Designing a minibinder against a DUF4148 domain-containing protein

The target is a DUF4148 domain-containing protein from Burkholderiales.

Target sequence: MGVGVAHAQGVATPGVDQRQINQERRIEQGVASGQLTPREAARMQRQQNRVAAAEADAKADGRVTATERARLHAMQDRNSRRIHRQKHDRQRVR

Starting binder: DDDDDDGGDDEDDEEMIIQVLRQLFRHMGVPGPSQKEFIRIIREGLISLDELGEYVYNFLRPYVSPEMRPELEREMKKFNKFLRQLKEERAQQQ

A model of the two together, with the target as the first chain:
Amino acid sequence: MGVGVAHAQGVATPGVDQRQINQERRIEQGVASGQLTPREAARMQRQQNRVAAAEADAKADGRVTATERARLHAMQDRNSRRIHRQKHDRQRVR
Amino acid sequence: DDDDDDGGDDEDDEEMIIQVLRQLFRHMGVPGPSQKEFIRIIREGLISLDELGEYVYNFLRPYVSPEMRPELEREMKKFNKFLRQLKEERAQQQ
């Protein structure tokens, strides 16, 4: 069963954390399968790093507001769409 | 000089703003129909990014009890920070 304590919800971002892990896995899988070039993967890693930095900033004062939590999820949604698009090159213009 | 990016940055920004606003409005207790009305105005492009913070604050104020006013102020500080960072990100990309 879960080890979470109900009283820690104002600071914790477990949904954000899990999504970061999932998206890192998707990038790794894309490189391994040849769907992403190393250059594309590096760009996506930079976007992942921006989410991690924003998360650390949001947690720095000991409280994550609803606005900050929503922003983190919105950034992850944007990154997820970008990962999907890069794996499907057909949308790219040369 | 980078051909890998999707050209839909303005749509991504709008969707990110809407995602954040939905969570903020839910957090502050705005009824669903009123949320939809405000979001419709956003999608019509009637409010500039510079004006948005003030419009959101004025929209929220009637729904917020005096006891919740400090929470509104805390959330709006973070929302305005989010908007400023989004504008800075756009300027760096142009």

Every structure and binding outcome here is a computer prediction, not a measurement.

Problem: How is D9S+D12Q+E75H predicted to affect the starting design's binding?

Solution: It erodes it severely. Originally, binder Asp9 and Asp12 form salt bridges with target Arg82 and Arg81, while binder Glu75 hydrogen-bonds to target Thr67 and the backbone of Ala66 and Thr67. The variant cannot be placed reliably. Removing these carboxylates is the likely cause, though their shares are unknown. The starting design remains the working design.

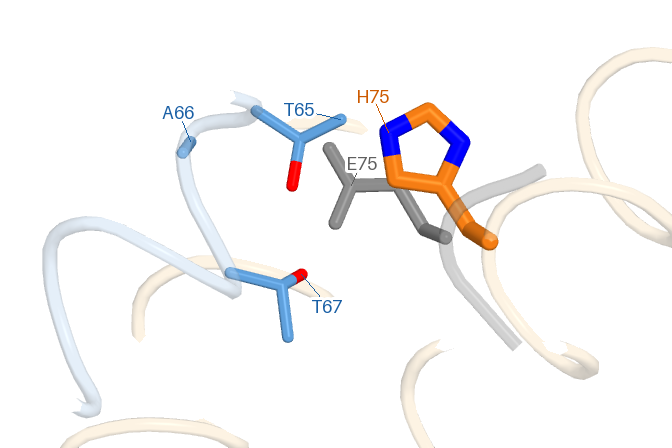
E75H beside target Thr65, Ala66 and Thr67, with the old side chain gray, the new one orange and target residues blue. Here and below, any dashes link polar atoms that lie close in one sampled model; the text follows the consensus of the predictions, so the two can differ.

Problem: Any binding penalty from D6E+H27Q?

Solution: Yes, a penalty is predicted. Binder Asp6, in a loop, pairs with target Arg85, but the longer glutamate finds no lasting partner. Binder position 27 trades packing against target Ala66 for a hydrogen bond to Thr67. The binder shifts, and its Val20 loses contact with target Thr67 and Ala70. These losses may outweigh the new bond.

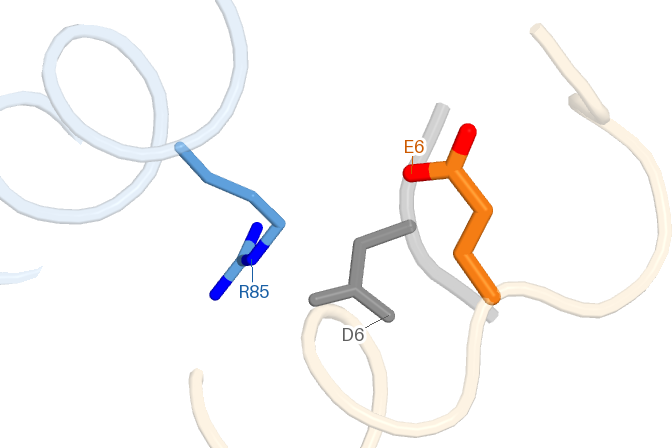
D6E with target Arg85.

Problem: With D2T+K81E+F82A, is binding tightened or loosened?

Solution: Loosened, by the look of the model. Reversing the charge of binder Lys81 removes its salt bridge to target Asp57. Binder Ala82 still meets target Arg71, but offers less surface than phenylalanine. Binder position 2 stays unengaged, while its Asp6 loses the bridge to target Arg85. Any of these losses could contribute.

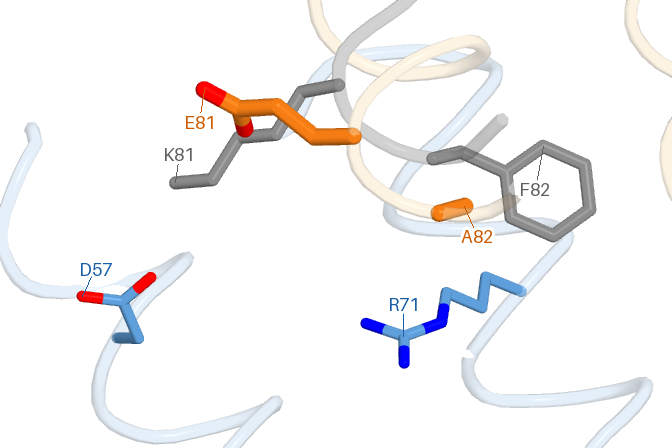
F82A and K81E with target Asp57 and Arg71.

Problem: What does D4N+V20L+E89D do to binding?

Solution: Predicted binding falls steeply, and no dependable complex emerges. In the working design, binder Val20 nestles against target Thr67, Ala70 and Arg71, binder Glu89 bridges to target Arg50 and Arg78, and binder Asp4 has no stable partner. Leucine may be too bulky, or aspartate too short.

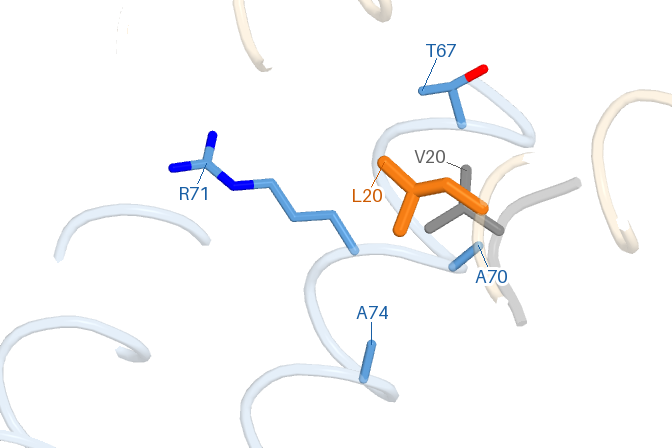
V20L among target Thr67, Ala70, Arg71 and Ala74.

Problem: Does M16E+Q19F+E75R carry a binding penalty?

Solution: Yes, a heavy predicted one, with the binder's placement uncertain. Binder Met16 normally lies against target Ala74, Met75 and Arg78, and binder Gln19 also meets that alanine. The changes put a charge on this largely nonpolar patch, a ring beside it, and a hydrogen-bond donor where binder Glu75 is an acceptor. Each could hurt.

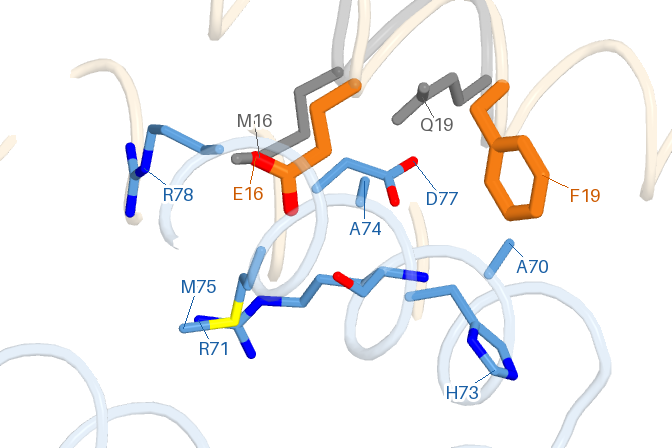
M16E and Q19F overlaid on the earlier pose, near target Ala74, Met75, Asp77 and Arg78.

Problem: Does E75A+K81R+F82N tighten or loosen binding?

Solution: It is predicted to loosen it greatly, leaving no trustworthy arrangement. Alanine cannot make the side-chain hydrogen bonds of binder Glu75, and asparagine lacks the ring that binder Phe82 lays against target Arg71. Binder Arg81 keeps the charge that suits target Asp57, so it seems the mildest change, though none is isolated.

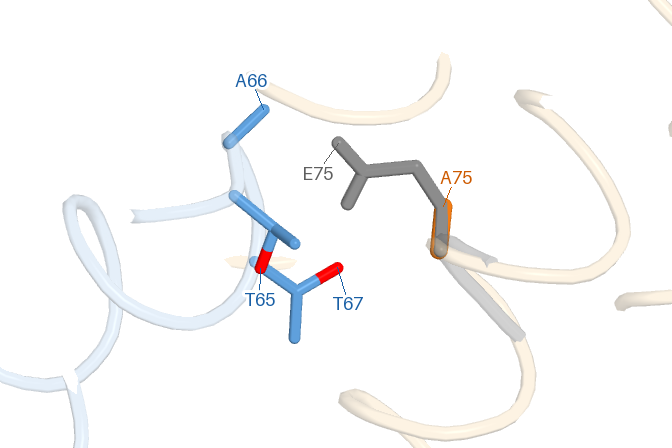
E75A overlaid on the earlier pose, beside target Thr65, Ala66 and Thr67.

Problem: How does E75R+K78R change binding?

Solution: It sharply erodes predicted binding, and the binder has no clear seat. Binder Lys78 ordinarily bridges to target Asp61 and Glu68, and arginine preserves that charge. Reversing the charge of binder Glu75 is the stronger suspect, since arginine cannot accept hydrogen bonds from the target backbone.

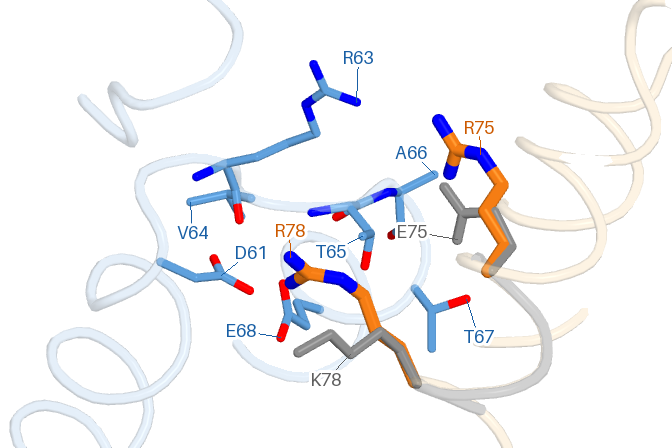
K78R and E75R overlaid on the earlier pose, near target Asp61, Thr65, Ala66, Thr67 and Glu68.

Problem: Any cost to binding from M16L+Q19L?

Solution: Yes, a large computed cost, with no convincing complex. Binder Met16 and Gln19 both cover target Ala74 in the working design. Branched leucine may fit less well than flexible methionine, or glutamine's polar tip may matter. Hydrophobicity alone seems insufficient here.

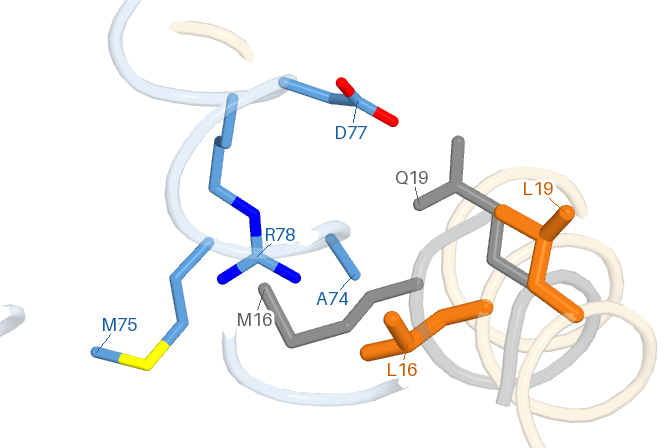
M16L and Q19L with target Ala74, Met75, Asp77 and Arg78.

Problem: With D12E+E15R, is binding tighter or looser?

Solution: Tighter, the prediction says. Binder Glu12 keeps aspartate's packing against target Arg78 and its salt bridge to Arg81. Binder position 15, previously unengaged, now rests against that same Arg81 despite their like charges. Longer reach or added packing could explain the gain. Both changes enter the working design.

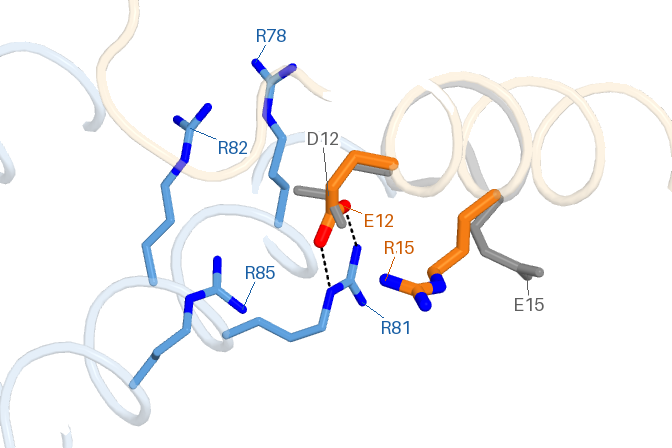
D12E and E15R with target Arg78, Arg81, Arg82 and Arg85.

Problem: How does D1S+G8Q+Q23A alter binding?

Solution: It boosts predicted binding. Binder loop positions 1 and 8 hold no lasting contact before or after. Binder Gln23 presses against target Ala70, whereas alanine only grazes Ala66 and Ala70. A small, helix-favoring residue may sit more comfortably, but the contacts do not explain the gain. All three changes join the working design.

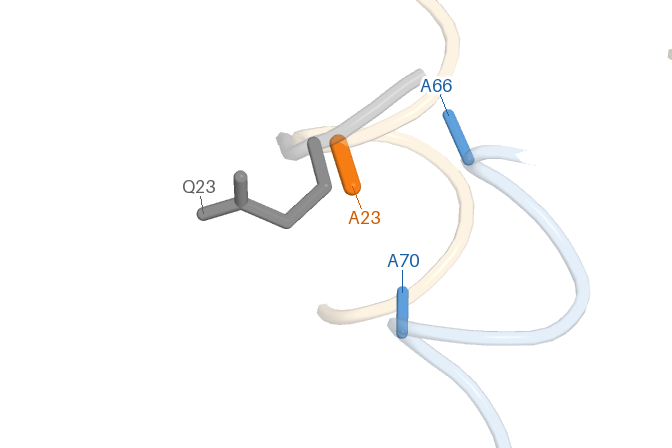
Q23A with target Ala66 and Ala70.

Problem: Is there a binding penalty for G7E+Y63F+Q85M?

Solution: None is predicted, and no bonus either. Binder position 85 exchanges a hydrogen bond to target Arg71 for packing against Met75, perhaps an even trade. Binder positions 7 and 63 remain outside the interface. The working design stands.

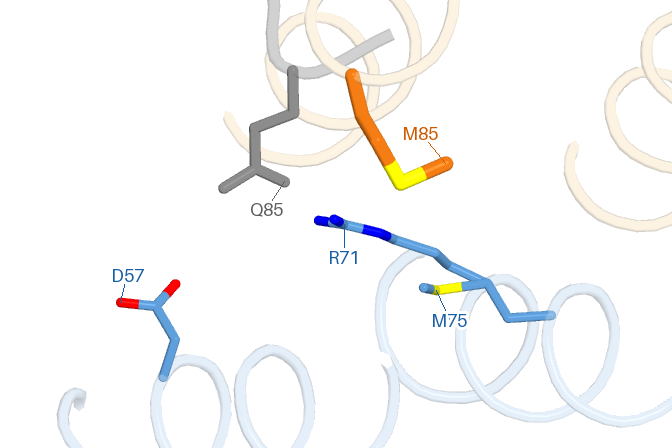
Q85M with target Asp57, Arg71 and Met75.

Problem: Is binding tightened or loosened by D3E+R74E?

Solution: Seemingly neither, as modelled. Binder Arg74 lies near the like charge of target Arg63. Glutamate removes that repulsion, but merely brushes target Arg63 and Thr65 without forming a salt bridge. Binder position 3 stays free. Neither change is kept.

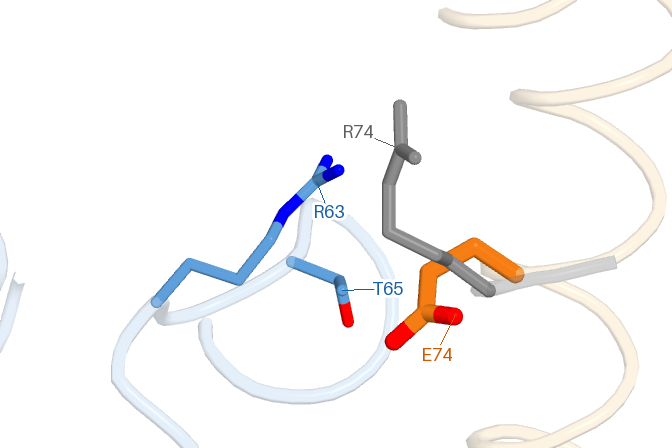
R74E with target Arg63 and Thr65.

Problem: What effect does D13N+K78A have on binding?

Solution: It leaves predicted binding about as is. Binder position 13 skims target Arg78 either way. Binder Ala78 gives up lysine's salt bridges to target Asp61 and Glu68, yet still packs against Thr65, Thr67 and Glu68. Those bridges may add little, as often happens where water competes. The working design is unchanged.

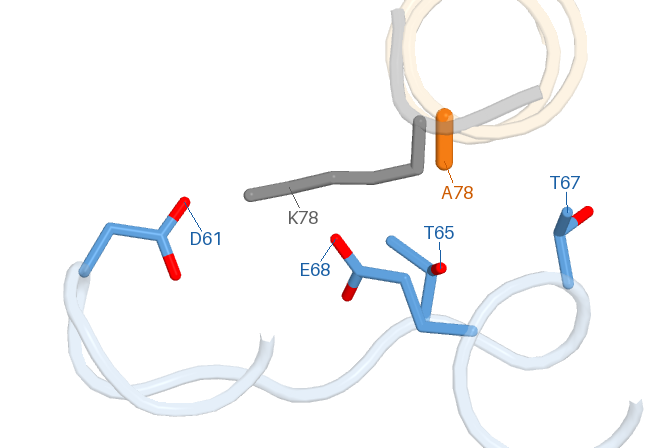
K78A with target Asp61, Thr65, Thr67 and Glu68.

Problem: Any binding penalty from H27F+D50E+K78A?

Solution: Neither penalty nor bonus is computed. Binder Phe27 retains histidine's contact with target Ala66 and also reaches target His7. Binder Ala78 again keeps the packing without the bridges, and binder position 50 is uninvolved. Small effects could cancel, and the variant is set aside.

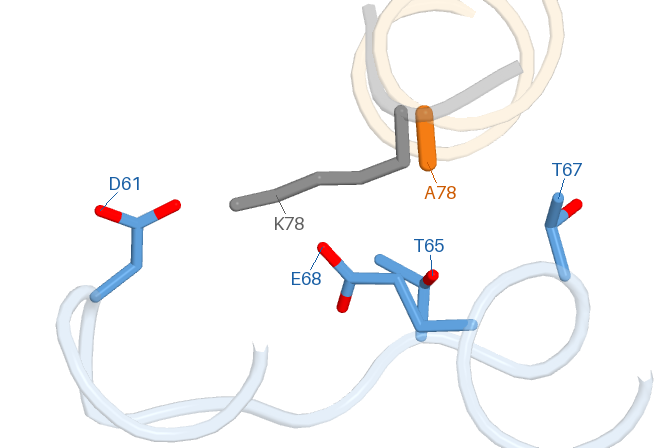
K78A in this variant, beside target Asp61, Thr65, Thr67 and Glu68.

Problem: Does D10E+Y55K make binding tighter or looser?

Solution: Apparently neither, in the prediction. Neither binder position engages the target consistently, before or after, which probably explains the tolerance. The changes are not carried forward.

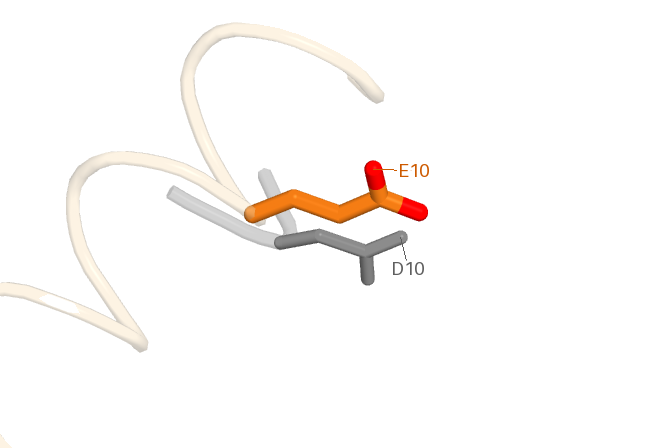
D10E, with no target residue near enough to draw.

Problem: How does binding respond to R22L+K78A+Q85M?

Solution: Modelled binding stays roughly level. Binder Met85 replaces a hydrogen bond to target Arg71 with packing against Arg71 and Met75. Binder Ala78 touches only target Thr67 and Glu68, binder Val20 slips off that threonine, and binder position 22 remains free. New packing may offset the losses. The working design stays.

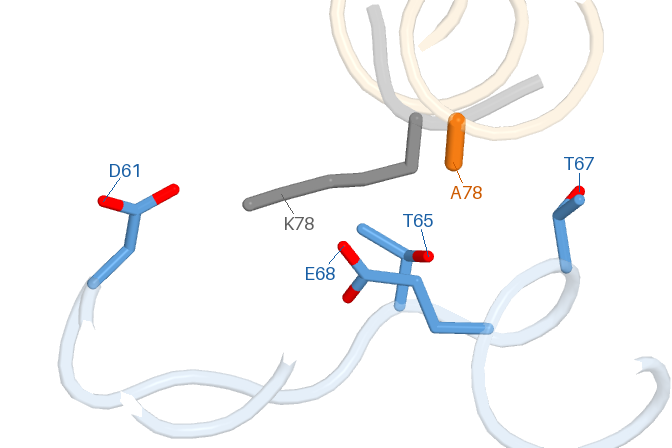
K78A shown against target Asp61, Thr65, Thr67 and Glu68.

Problem: Does binding pay a price for A23L+E75D+F82I?

Solution: Yes, a steep predicted price, and no reliable placement. Aspartate keeps the charge of binder Glu75 but may fall short of target Ala66 and Thr67. Binder Leu23 could also crowd target Ala66 and Ala70, and binder Ile82 lacks a flat ring for target Arg71, so the blame cannot be assigned.

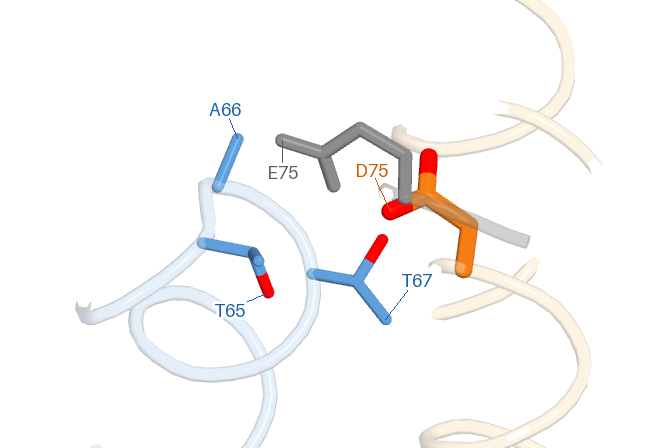
E75D with target Thr65, Ala66 and Thr67.

Problem: With E12Q+Q85L, is binding tightened or loosened?

Solution: Neither, going by the model. Binder Gln12 still lies against target Arg78 but loses the salt bridge to Arg81. Binder Leu85 gives up the hydrogen bond to target Arg71 and scarcely reaches it. Both polar contacts appear dispensable in this setting, though the variant is not adopted.

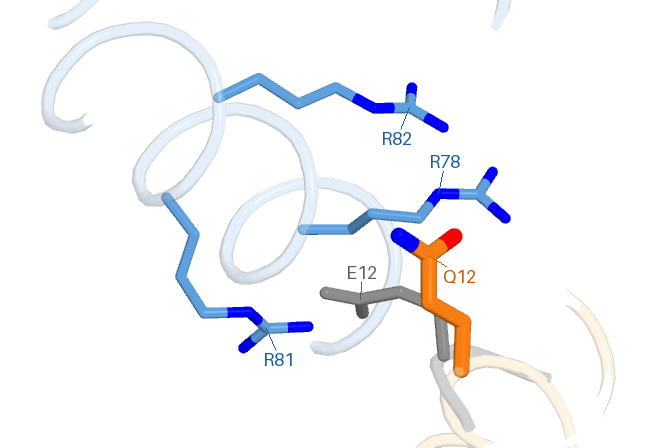
E12Q with target Arg78, Arg81 and Arg82.

The best design overall carries D1S+G8Q+D12E+E15R+Q23A and is predicted to bind far better than the start.

Final binder: SDDDDDGQDDEEDERMIIQVLRALFRHMGVPGPSQKEFIRIIREGLISLDELGEYVYNFLRPYVSPEMRPELEREMKKFNKFLRQLKEERAQQQ

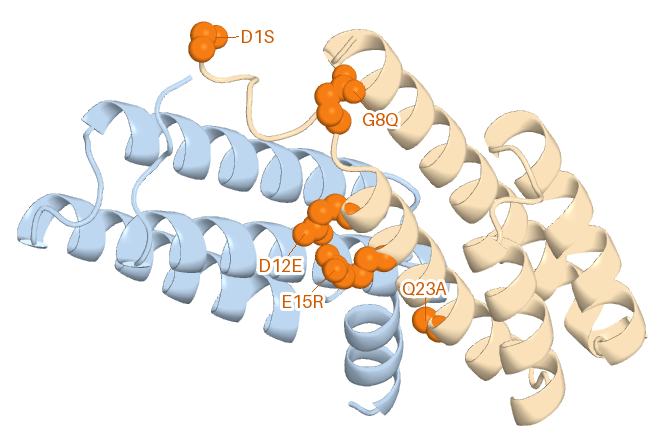
The final complex, with the target pale blue, the binder pale orange and side chains that differ from the start as orange spheres.

What, then, does this target want? The predictions favor a binder whose first and fourth helices lie against the target from Thr65 to Arg81. On the fourth helix, they favor Glu75, an acceptor long enough to reach the backbone of target Ala66 and Thr67. Every variant replacing it fares far worse, although each carries other changes. Nearby, the favored design has aromatic Phe79 and Phe82 against target Thr67 and Arg71, positive Lys81 opposite target Asp57, and acidic Glu89 opposite target Arg50.

On the first helix, the predictions favor flexible Met16 and polar Gln19 over target Ala74, with the glutamine also hydrogen-bonding to target Asp77 in the final complex, and compact Val20 against target Ala70 and Arg71. Binder Glu12, Arg15 and small Ala23 accompany the gains, though none earns credit alone.

Binder positions 74, 78 and 85 tolerate the substitutions made while Glu75 is in place, so not every salt bridge or hydrogen bond seems essential. The predictions argue against replacing binder Glu75, reshaping its packing at 16, 19 and 20, or giving up its Lys81 and Phe82 together, and they caution that even conservative changes can be costly where the fit is close.